Researcher: The target is a membrane-anchored ubiquitin-fold protein from Streptophytina: MASEDLIQVKFRLADGSDIGPSKYSPTTTVGSLKEMMLSQWPQENGPKTINDLKLINAGKILENDKTLAESRSPVSEVPGGIITMLAVVRPPMPDKNNEKLQDGSPKQTSCPCMIL

The starting antibody Fv, with heavy (HC) and light (LC) chains each numbered sequentially, is: VH: EVQLQQSGPELVQPGASVKISCKTSGYTFTRYDMHWVKQSHGKSLEWIGGILPGNGKTSYKQSFKDKATLTVDKSSSTAYMELNSLTSEDSAVYYCATGYSFYWGQGTLVTVSA VL: DILLTQSPAILSVSPGERVSFSCRASQSVESEMHWFQQRINGSPRLLIEYISNPLSGIPSRFSGSGSGTDFTLTINSVESEDIADYYCQQHQGFKSTFGSGTKLEIK

Predicted starting complex, target first:
């Protein structure tokens, strides 16, 4: 029971290739898994940060601060089996530094609301 | 902004070939796979195949394996699909899509008629 | 190859009604089931990824669910702008399949 309570996980990439399987502690975070995947990414121009990756298990996109144990799904798991997670690079995004999502957060409220 | 701009409509004779382009901008071309999809008039979407621009690796639906050829030009960030030995059954709109189908081209109409 | 069967081929409903689109796979599909909307004269638009995850900007009336071979797209209260064809799609490695589509009509 000791340290052998490890979970076998492999990561399926978009082209159908796999990274792993490897064994991980149930307390391993999703963010840590993503860090390992950045270092092992097989293609050039891969993800640069963990925020460039999605990990998906059983139809759920996993959150970085969750553990592997918290990210399991009883529906998709076979006892003693290998968990296959999808590892997907996030699609290209509009320039998020422009903060289009914050257009209501108007550092300048450019002032039509103030009446220029 | 991400754009996929496809080449214009094609009217071709049976037995000919056509090469459709999909010029991309606004993202790193080699980071994402490119897929091609057929839609005959009034019909459903049909996946043709995909290509990884970084290394040229391709995958095809079996029925398109001898019909379609996917290529890329990394220097111009453009993907191509060539259809050979055209018949009336190849008349359709053809789409390119990238980013796991988040971004689609506008479609290219191919009409095969005598 | 995995076959995706969508039913019915046509749904005709009144504004404000709840509608559900069915997609059934010939084999069990893991997480790679997606839903697309295609309006007349438009390119397909991704609505729901990985069974139940709406894309940013998709109205909250759209949701997805399912597992195994049975998957559902639901519009909780249909609006006239929802007139379109709806397709499910699965991926299996570097290969993909689309369903036959369901046309949504508003009475």
């Amino acid at each position: 029971m000791a340290s052998e309570d490890l979970i076998q996980v492999k990561f399926r990439l978009a082209d159908g290739s796999d990274i792993g399987p490897s064994k991980y502690s149930p307390t391993t975070t999703v963010g840590s898994l993503k860090e390992m995947m950045l270092s092992q990414w097989p293609q050039e121009n891969g993800p640069k940060t963990i925020n460039d990756l999605k990990l998906i298990n059983a139809g759920k996109i996993l959150e970085n601060d969750k553990t592997l144990a918290e990210s399991r799904s009883p529906v998709s798991e076979v006892p003693g089996g290998i968990i296959t997670m999808l590892a997907v690079v996030r699609p290209p995004m509009p320039d998020k530094n422009n903060e289009k999502l914050q257009d209501g957060s108007p550092k300048q409220t450019s002032c039509p609301c103030m009446i220029l | 902004e991400v754009q996929l701009q496809q080449s214009g409509p094609e009217l071709v004779q049976p037995g000919a070939s056509v090469k459709i382009s999909c010029k991309t901008s606004g993202y790193t071309f080699t980071r994402y796979d490119m897929h091609w999809v057929k839609q005959s008039h009034g019909k459903s979407l049909e996946w043709i195949g995909g290509i990884l621009p970084g290394n040229g690796k391709t995958s095809y639906k079996q029925s398109f394996k001898d019909k379609a050829t996917l290529t890329v030009d990394k220097s111009s960030s453009t993907a191509y699909m060539e259809l050979n030995s055209l018949t009336s059954e190849d008349s359709a709109v053809y789409y390119c899509a990238t980013g796991y189908s988040f971004y689609w081209g506008q479609g290219t109409l191919v009409t095969v008629s005598a | 190859d995995i076959l995706l069967t969508q039913s019915p081929a046509i749904l005709s409903v009144s504004p404000g009604e709840r509608v559900s689109f069915s997609c059934r796979a010939s084999q069990s599909v893991e997480s790679e089931m997606h839903w697309f909307q295609q309006r007349i004269n438009g390119s397909p638009r991704l609505l729901i990824e990985y069974i139940s995850n709406p894309l940013s900007g998709i109205p909250s009336r759209f949701s997805g669910s399912g597992s195994g071979t049975d998957f559902t797209l639901t519009i909780n209260s249909v609006e006239s702008e929802d007139i379109a064809d709806y397709y499910c799609q699965q991926h299996q490695g570097f290969k993909s399949t689309f369903g036959s589509g369901t046309k949504l009509e508003i009475k």

Modeller: All structures and binding outcomes here are predictions, with no measurements behind them.

Researcher: What do HC Phe102 to Tyr and LC Gly93 to Tyr do to affinity?

Modeller: They raise predicted affinity, making this the working design. LC Tyr93 rests against target Gly16, which glycine only grazed, while HC 102 leaves target Pro91. The pose shifts and LC Glu49 gains a salt bridge to target Arg90. Neither change can be credited alone.

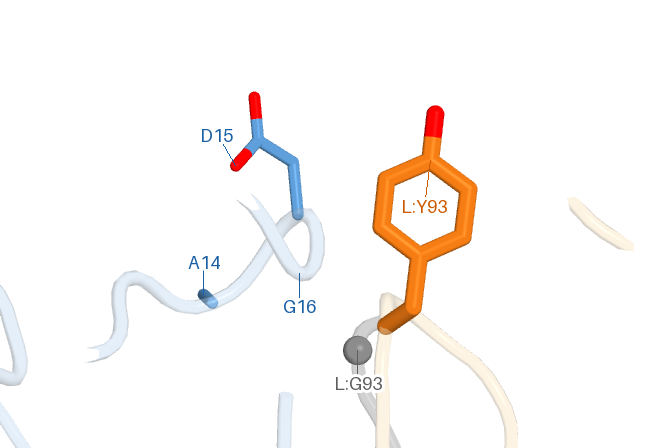
LC Gly93 to Tyr near target Ala14, Asp15 and Gly16, overlaid on the new pose, with the old side chain gray, the new orange and the target blue. These views use one predicted model apiece and draw its polar contacts as dashes; some don't hold up in repeat predictions, and the text doesn't count them.

Researcher: Is the binder better, worse or equivalent with LC Tyr50 to Leu, Lys95 to Phe and Ser96 to Leu?

Modeller: Much worse, as modelled. LC Leu50 keeps target Ile56 and Ile61 but loses Leu86 and Val88, suggesting that leucine cannot span this hydrophobic patch. The other new side chains find no lasting contact.

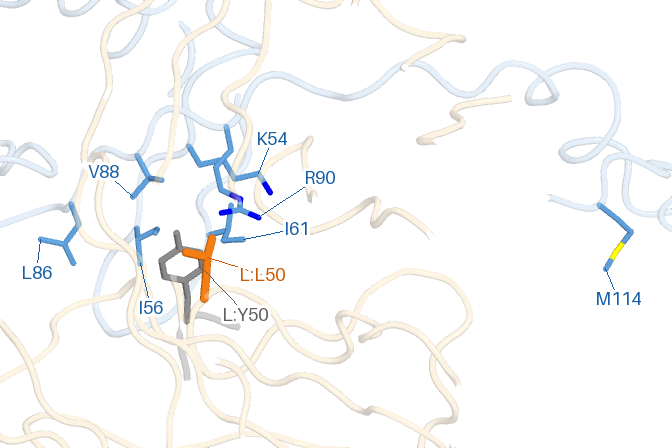
LC Tyr50 to Leu near target Ile56, Ile61, Leu86 and Val88.

Researcher: Do HC Arg31 to Asn and Leu52 to Tyr help, hurt or neither?

Modeller: They help predicted binding and are kept. The pose shifts, HC 31 loosens from target Pro91, and HC 52 has no steady partner before or after. These contacts don't explain the gain.

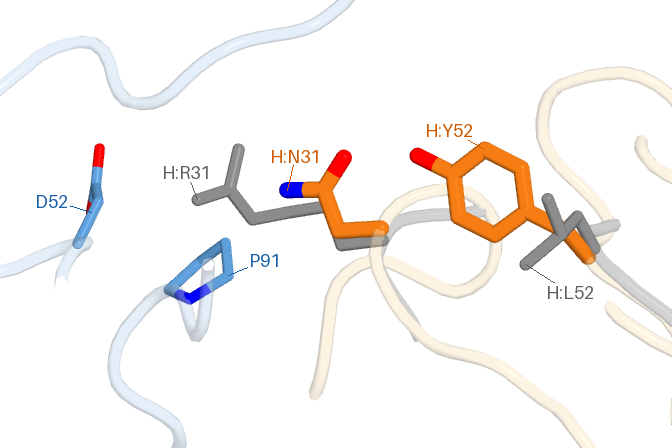
HC Arg31 to Asn and Leu52 to Tyr, with target Asp52 and Pro91.

Researcher: How does affinity respond to HC Tyr103 to Leu and LC Asn53 to Ile?

Modeller: It is predicted to fall sharply. HC 103 loses target Met93 and a backbone hydrogen bond at Pro94. LC Ile53 still packs, but its nonpolar side chain cannot bond to the target backbone at Gly59 and Ile61.

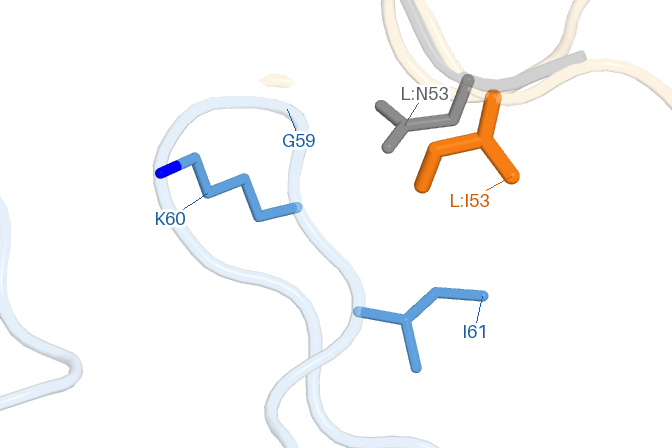
LC Asn53 to Ile, overlaid near target Gly59, Lys60 and Ile61.

Researcher: How do you evaluate HC Gly99 to Glu, HC Tyr100 to Gly and LC Glu32 to Tyr?

Modeller: A better predicted binder, and the new working design. In a shifted pose, HC Glu99 forms salt bridges with target Arg90 and Lys107. HC Gly100 trades target Val89 and Arg90 for a backbone hydrogen bond with Ile115, perhaps making room for the target's tail. LC 32 stays against target Leu86.

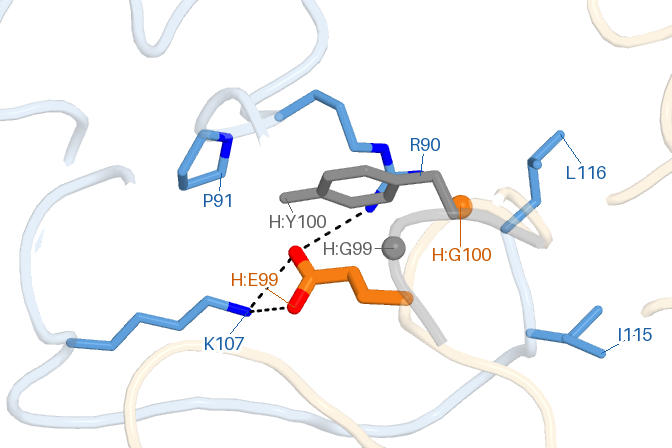
HC Tyr100 to Gly and Gly99 to Glu, overlaid near target Arg90, Lys107 and Ile115.

Researcher: How do you rate HC Asn31 to Arg and Asp33 to Glu, with LC Glu30 to Gln and His91 to Asp?

Modeller: They help computed binding and carry forward. HC Arg31 extends asparagine's contacts along target Gln102 to Pro106, pairing its charge with Asp103. HC Glu33 exchanges target Lys107, Ser110 and Pro112 for the Cys113 backbone. LC Gln30 holds target Arg12 by a hydrogen bond instead of a salt bridge, and LC 91 moves from target Met114 and Leu116 to Ile115.

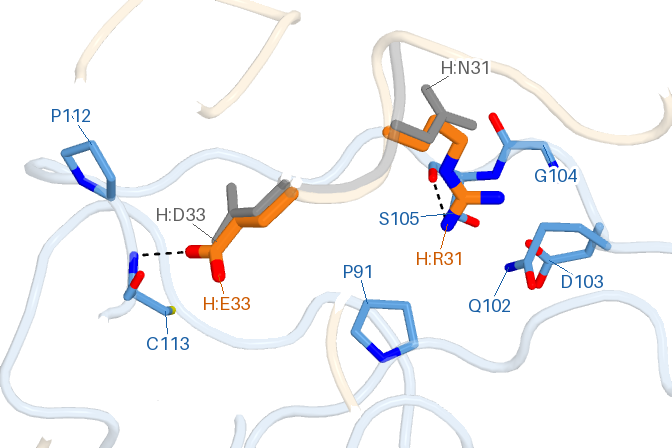
HC Asn31 to Arg and Asp33 to Glu near target Gln102, Asp103 and Cys113.

Researcher: What do HC Tyr103 to Asp and LC Phe94 to Gly do to affinity?

Modeller: Predicted affinity holds steady, so the working design stays. HC 103 loses its backbone bonds to target Pro94 and Lys96, and LC 94 sheds its packing around target Asp15 and Met114. The contacts don't explain this tolerance.

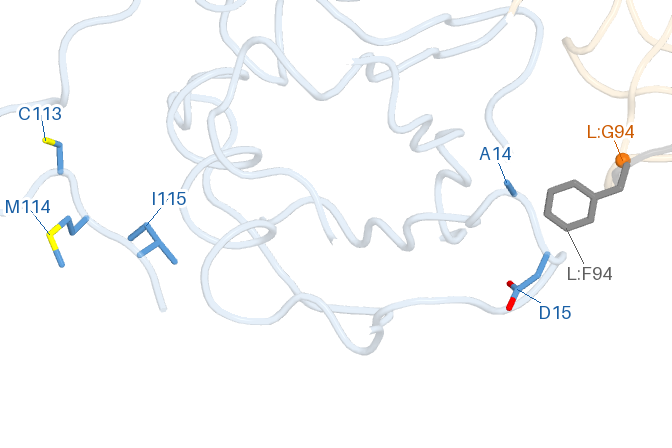
LC Phe94 to Gly near target Ala14, Asp15 and Met114.

Researcher: Better, worse or equivalent with HC Arg31 to Gly and Glu99 to Leu, plus LC Ser56 to Gly and Asp91 to Phe?

Modeller: A far worse binder, by prediction. The HC changes remove salt bridges to target Asp103 and Lys107, while the LC positions lose target Asp95, Asn97 and Ile115. Losing so many polar links plausibly loosens the tail.

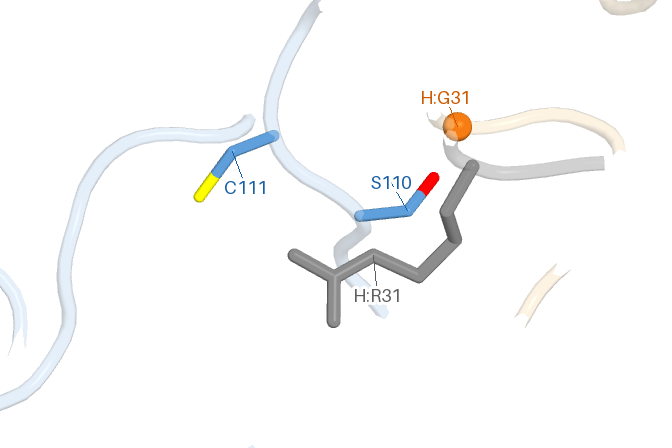
HC Arg31 to Gly, overlaid with target Ser110 and Cys111.

Researcher: Are HC Tyr32 to Ile and LC Phe94 to Tyr helpful, harmful or neutral?

Modeller: Neutral in the predictions, and not adopted. HC Ile32 lacks tyrosine's hydrogen bonds but still meets target Pro91 and Met93. LC Tyr94 releases the tail but keeps target Ala14 and Asp15. The remaining packing may suffice.

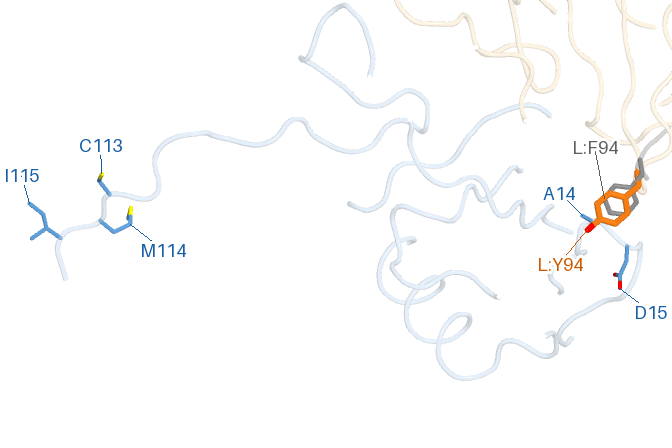
LC Phe94 to Tyr near target Ala14, Asp15 and Ile115.

Researcher: What happens to affinity with HC Glu99 to Asn and Gly100 to Tyr, plus LC Ser31 to Ala and Ser52 to Ala?

Modeller: Computed affinity drops steeply. Uncharged HC Asn99 loses the salt bridge to target Lys107, HC Tyr100 returns to target Arg90, and the pose shifts. Both LC alanines lack the hydroxyls that bonded to the target's Gly59 backbone.

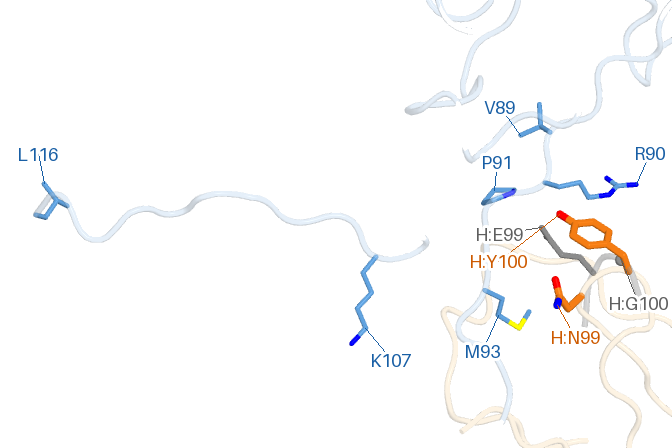
HC Gly100 to Tyr and Glu99 to Asn near target Arg90, Met93 and Lys107.

Researcher: How does a design with HC Ser59 to Phe, LC Tyr50 to His and LC Phe94 to Ile compare?

Modeller: It is expected to bind much worse. The smaller, more polar LC His50 keeps target Ile56 but loses Ile61 and Val88. HC 59 leaves target Pro112 and Met114. LC 94 also disengages, though that was tolerated earlier.

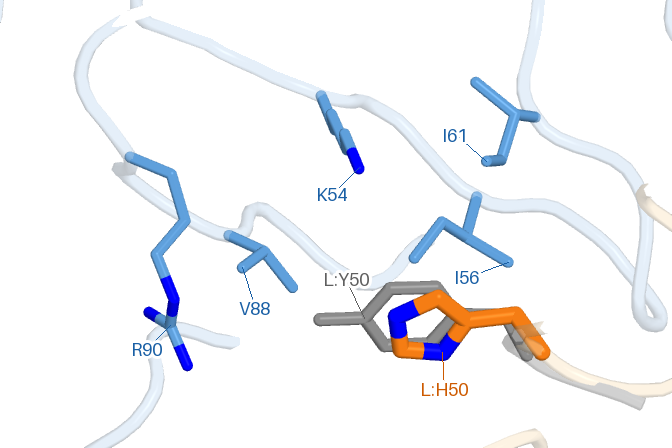
LC Tyr50 to His near target Ile56, Ile61 and Val88.

Researcher: Do HC Arg31 to Lys and LC Tyr50 to Met help, hurt or neither?

Modeller: They hurt predicted binding badly. The binder docks differently, with HC Lys31 away from target Asp103 despite keeping its charge. LC Met50 retains target Val88 but swaps the isoleucines for Ala14.

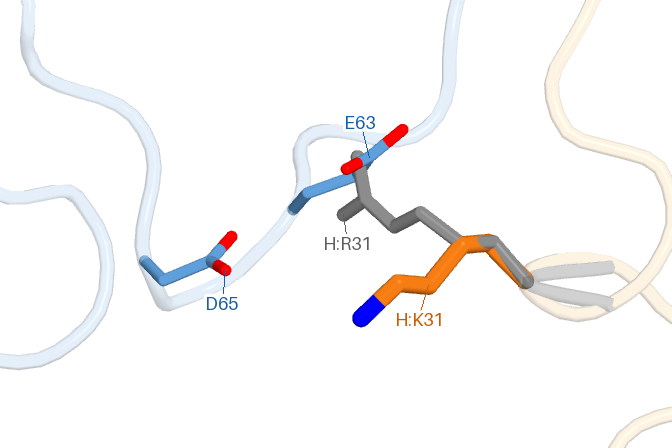
HC Arg31 to Lys, overlaid near target Glu63 and Asp65.

Researcher: How do LC Ser31 to Ala and Tyr93 to Phe affect affinity?

Modeller: No meaningful difference is predicted, and the working design stands. LC 31 loses its bond to target Gly59, and the LC 93 ring moves from target Arg12 and Gly16 to Asp15. Neither hydroxyl seems essential.

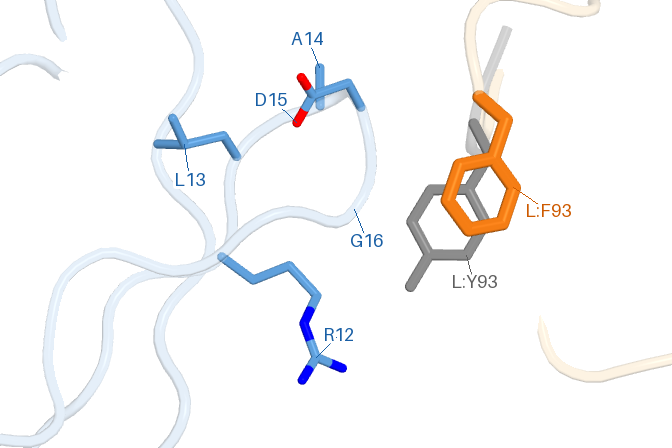
LC Tyr93 to Phe near target Arg12, Asp15 and Gly16.

Researcher: Better, worse or equivalent with LC Tyr50 to Trp and Ser52 to Lys?

Modeller: Far worse, as computed. In a different pose, LC Trp50 leaves target Ile56 and Ile61 for Ala14, and LC 52 loses its bond to target Gly59. The larger side chains may not fit the earlier arrangement.

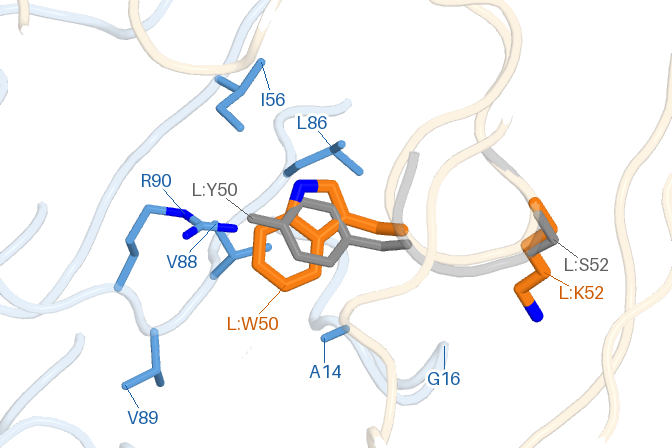
LC Tyr50 to Trp and Ser52 to Lys, overlaid near target Ala14, Gly16 and Val88.

Researcher: How do you rate HC Gly50 to Arg and Ser101 to Gly?

Modeller: Neutral for predicted binding, and not kept. HC 50 has no stable target contact either way, and HC 101 gives up only a brush with target Leu116, which may be why little changes despite a shifted pose.

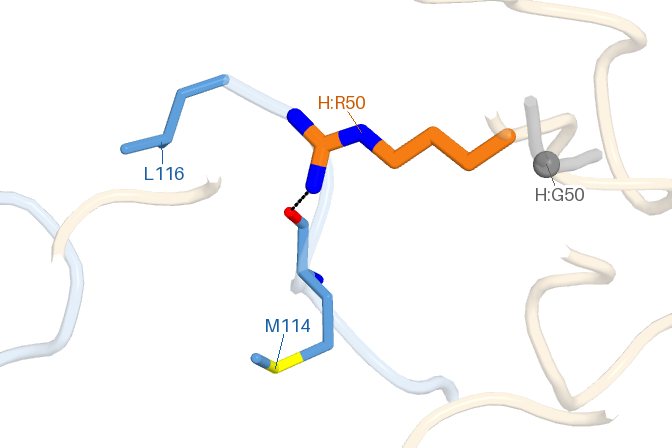
HC Gly50 to Arg with target Met114 and Leu116.

Researcher: What do HC Tyr32 to Asp and Ser59 to Ile, with LC Tyr50 to Trp and Tyr93 to Asn, do to affinity?

Modeller: They greatly lower expected affinity. The old residues touched target Met93, Met114, Ile56 and Arg12 respectively, among others. The new binder cannot be placed reliably, so its contacts offer no explanation.

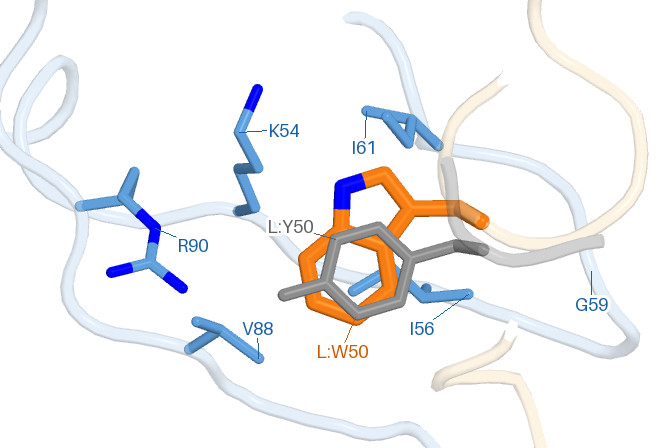
LC Tyr50 to Trp, laid onto the earlier pose near target Ile56, Ile61 and Val88.

Researcher: How do you evaluate HC Gly100 to Asn with LC Ser31 to Ala, Tyr50 to Trp and Asp91 to Tyr?

Modeller: A much worse predicted binder. LC Trp50 keeps tyrosine's partners here, and LC Ala31 was tolerated before. HC 100 and LC 91 both lose touch with target Ile115, so added bulk may disturb the tail.

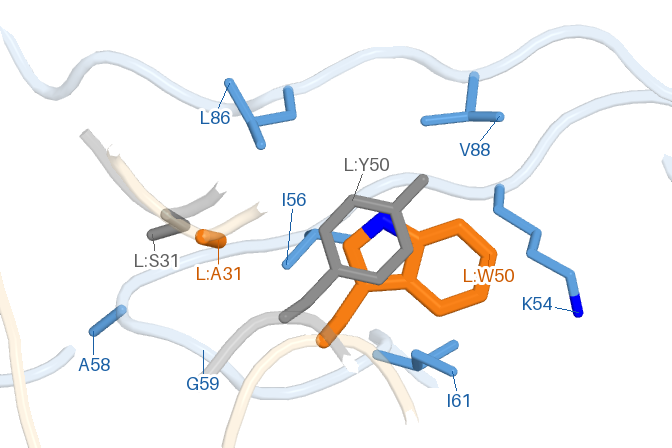
LC Tyr50 to Trp and Ser31 to Ala near target Ile56, Gly59 and Val88.

Researcher: Which design is best overall?

Modeller: The working design completed by HC Arg31, HC Glu33, LC Gln30 and LC Asp91. Its interface is confidently modelled, and it is predicted to bind far better than the start: VH: EVQLQQSGPELVQPGASVKISCKTSGYTFTRYEMHWVKQSHGKSLEWIGGIYPGNGKTSYKQSFKDKATLTVDKSSSTAYMELNSLTSEDSAVYYCATEGSYYWGQGTLVTVSA VL: DILLTQSPAILSVSPGERVSFSCRASQSVQSYMHWFQQRINGSPRLLIEYISNPLSGIPSRFSGSGSGTDFTLTINSVESEDIADYYCQQDQYFKSTFGSGTKLEIK

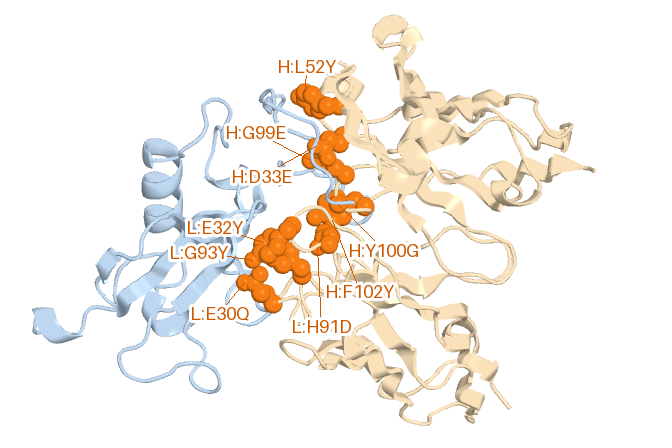
The final complex, target pale blue and binder pale orange, with side chains that differ from the start as orange spheres.

Researcher: What does this target want from a binder?

Modeller: On the target's folded body, the predictions favor LC Tyr50 across target Ile56, Ile61 and Val88, with small polar LC Ser52 and Asn53 bonding to the nearby backbone. Along its tail, they favor complementary charges, HC Arg31 for target Asp103 and HC Glu99 for target Lys107, and compact residues at HC 100 and LC 91. LC 94 appears more forgiving.

They argue against replacing LC Tyr50, removing those salt bridges or crowding the tail. Because the changes came in groups, each single-position preference remains an inference.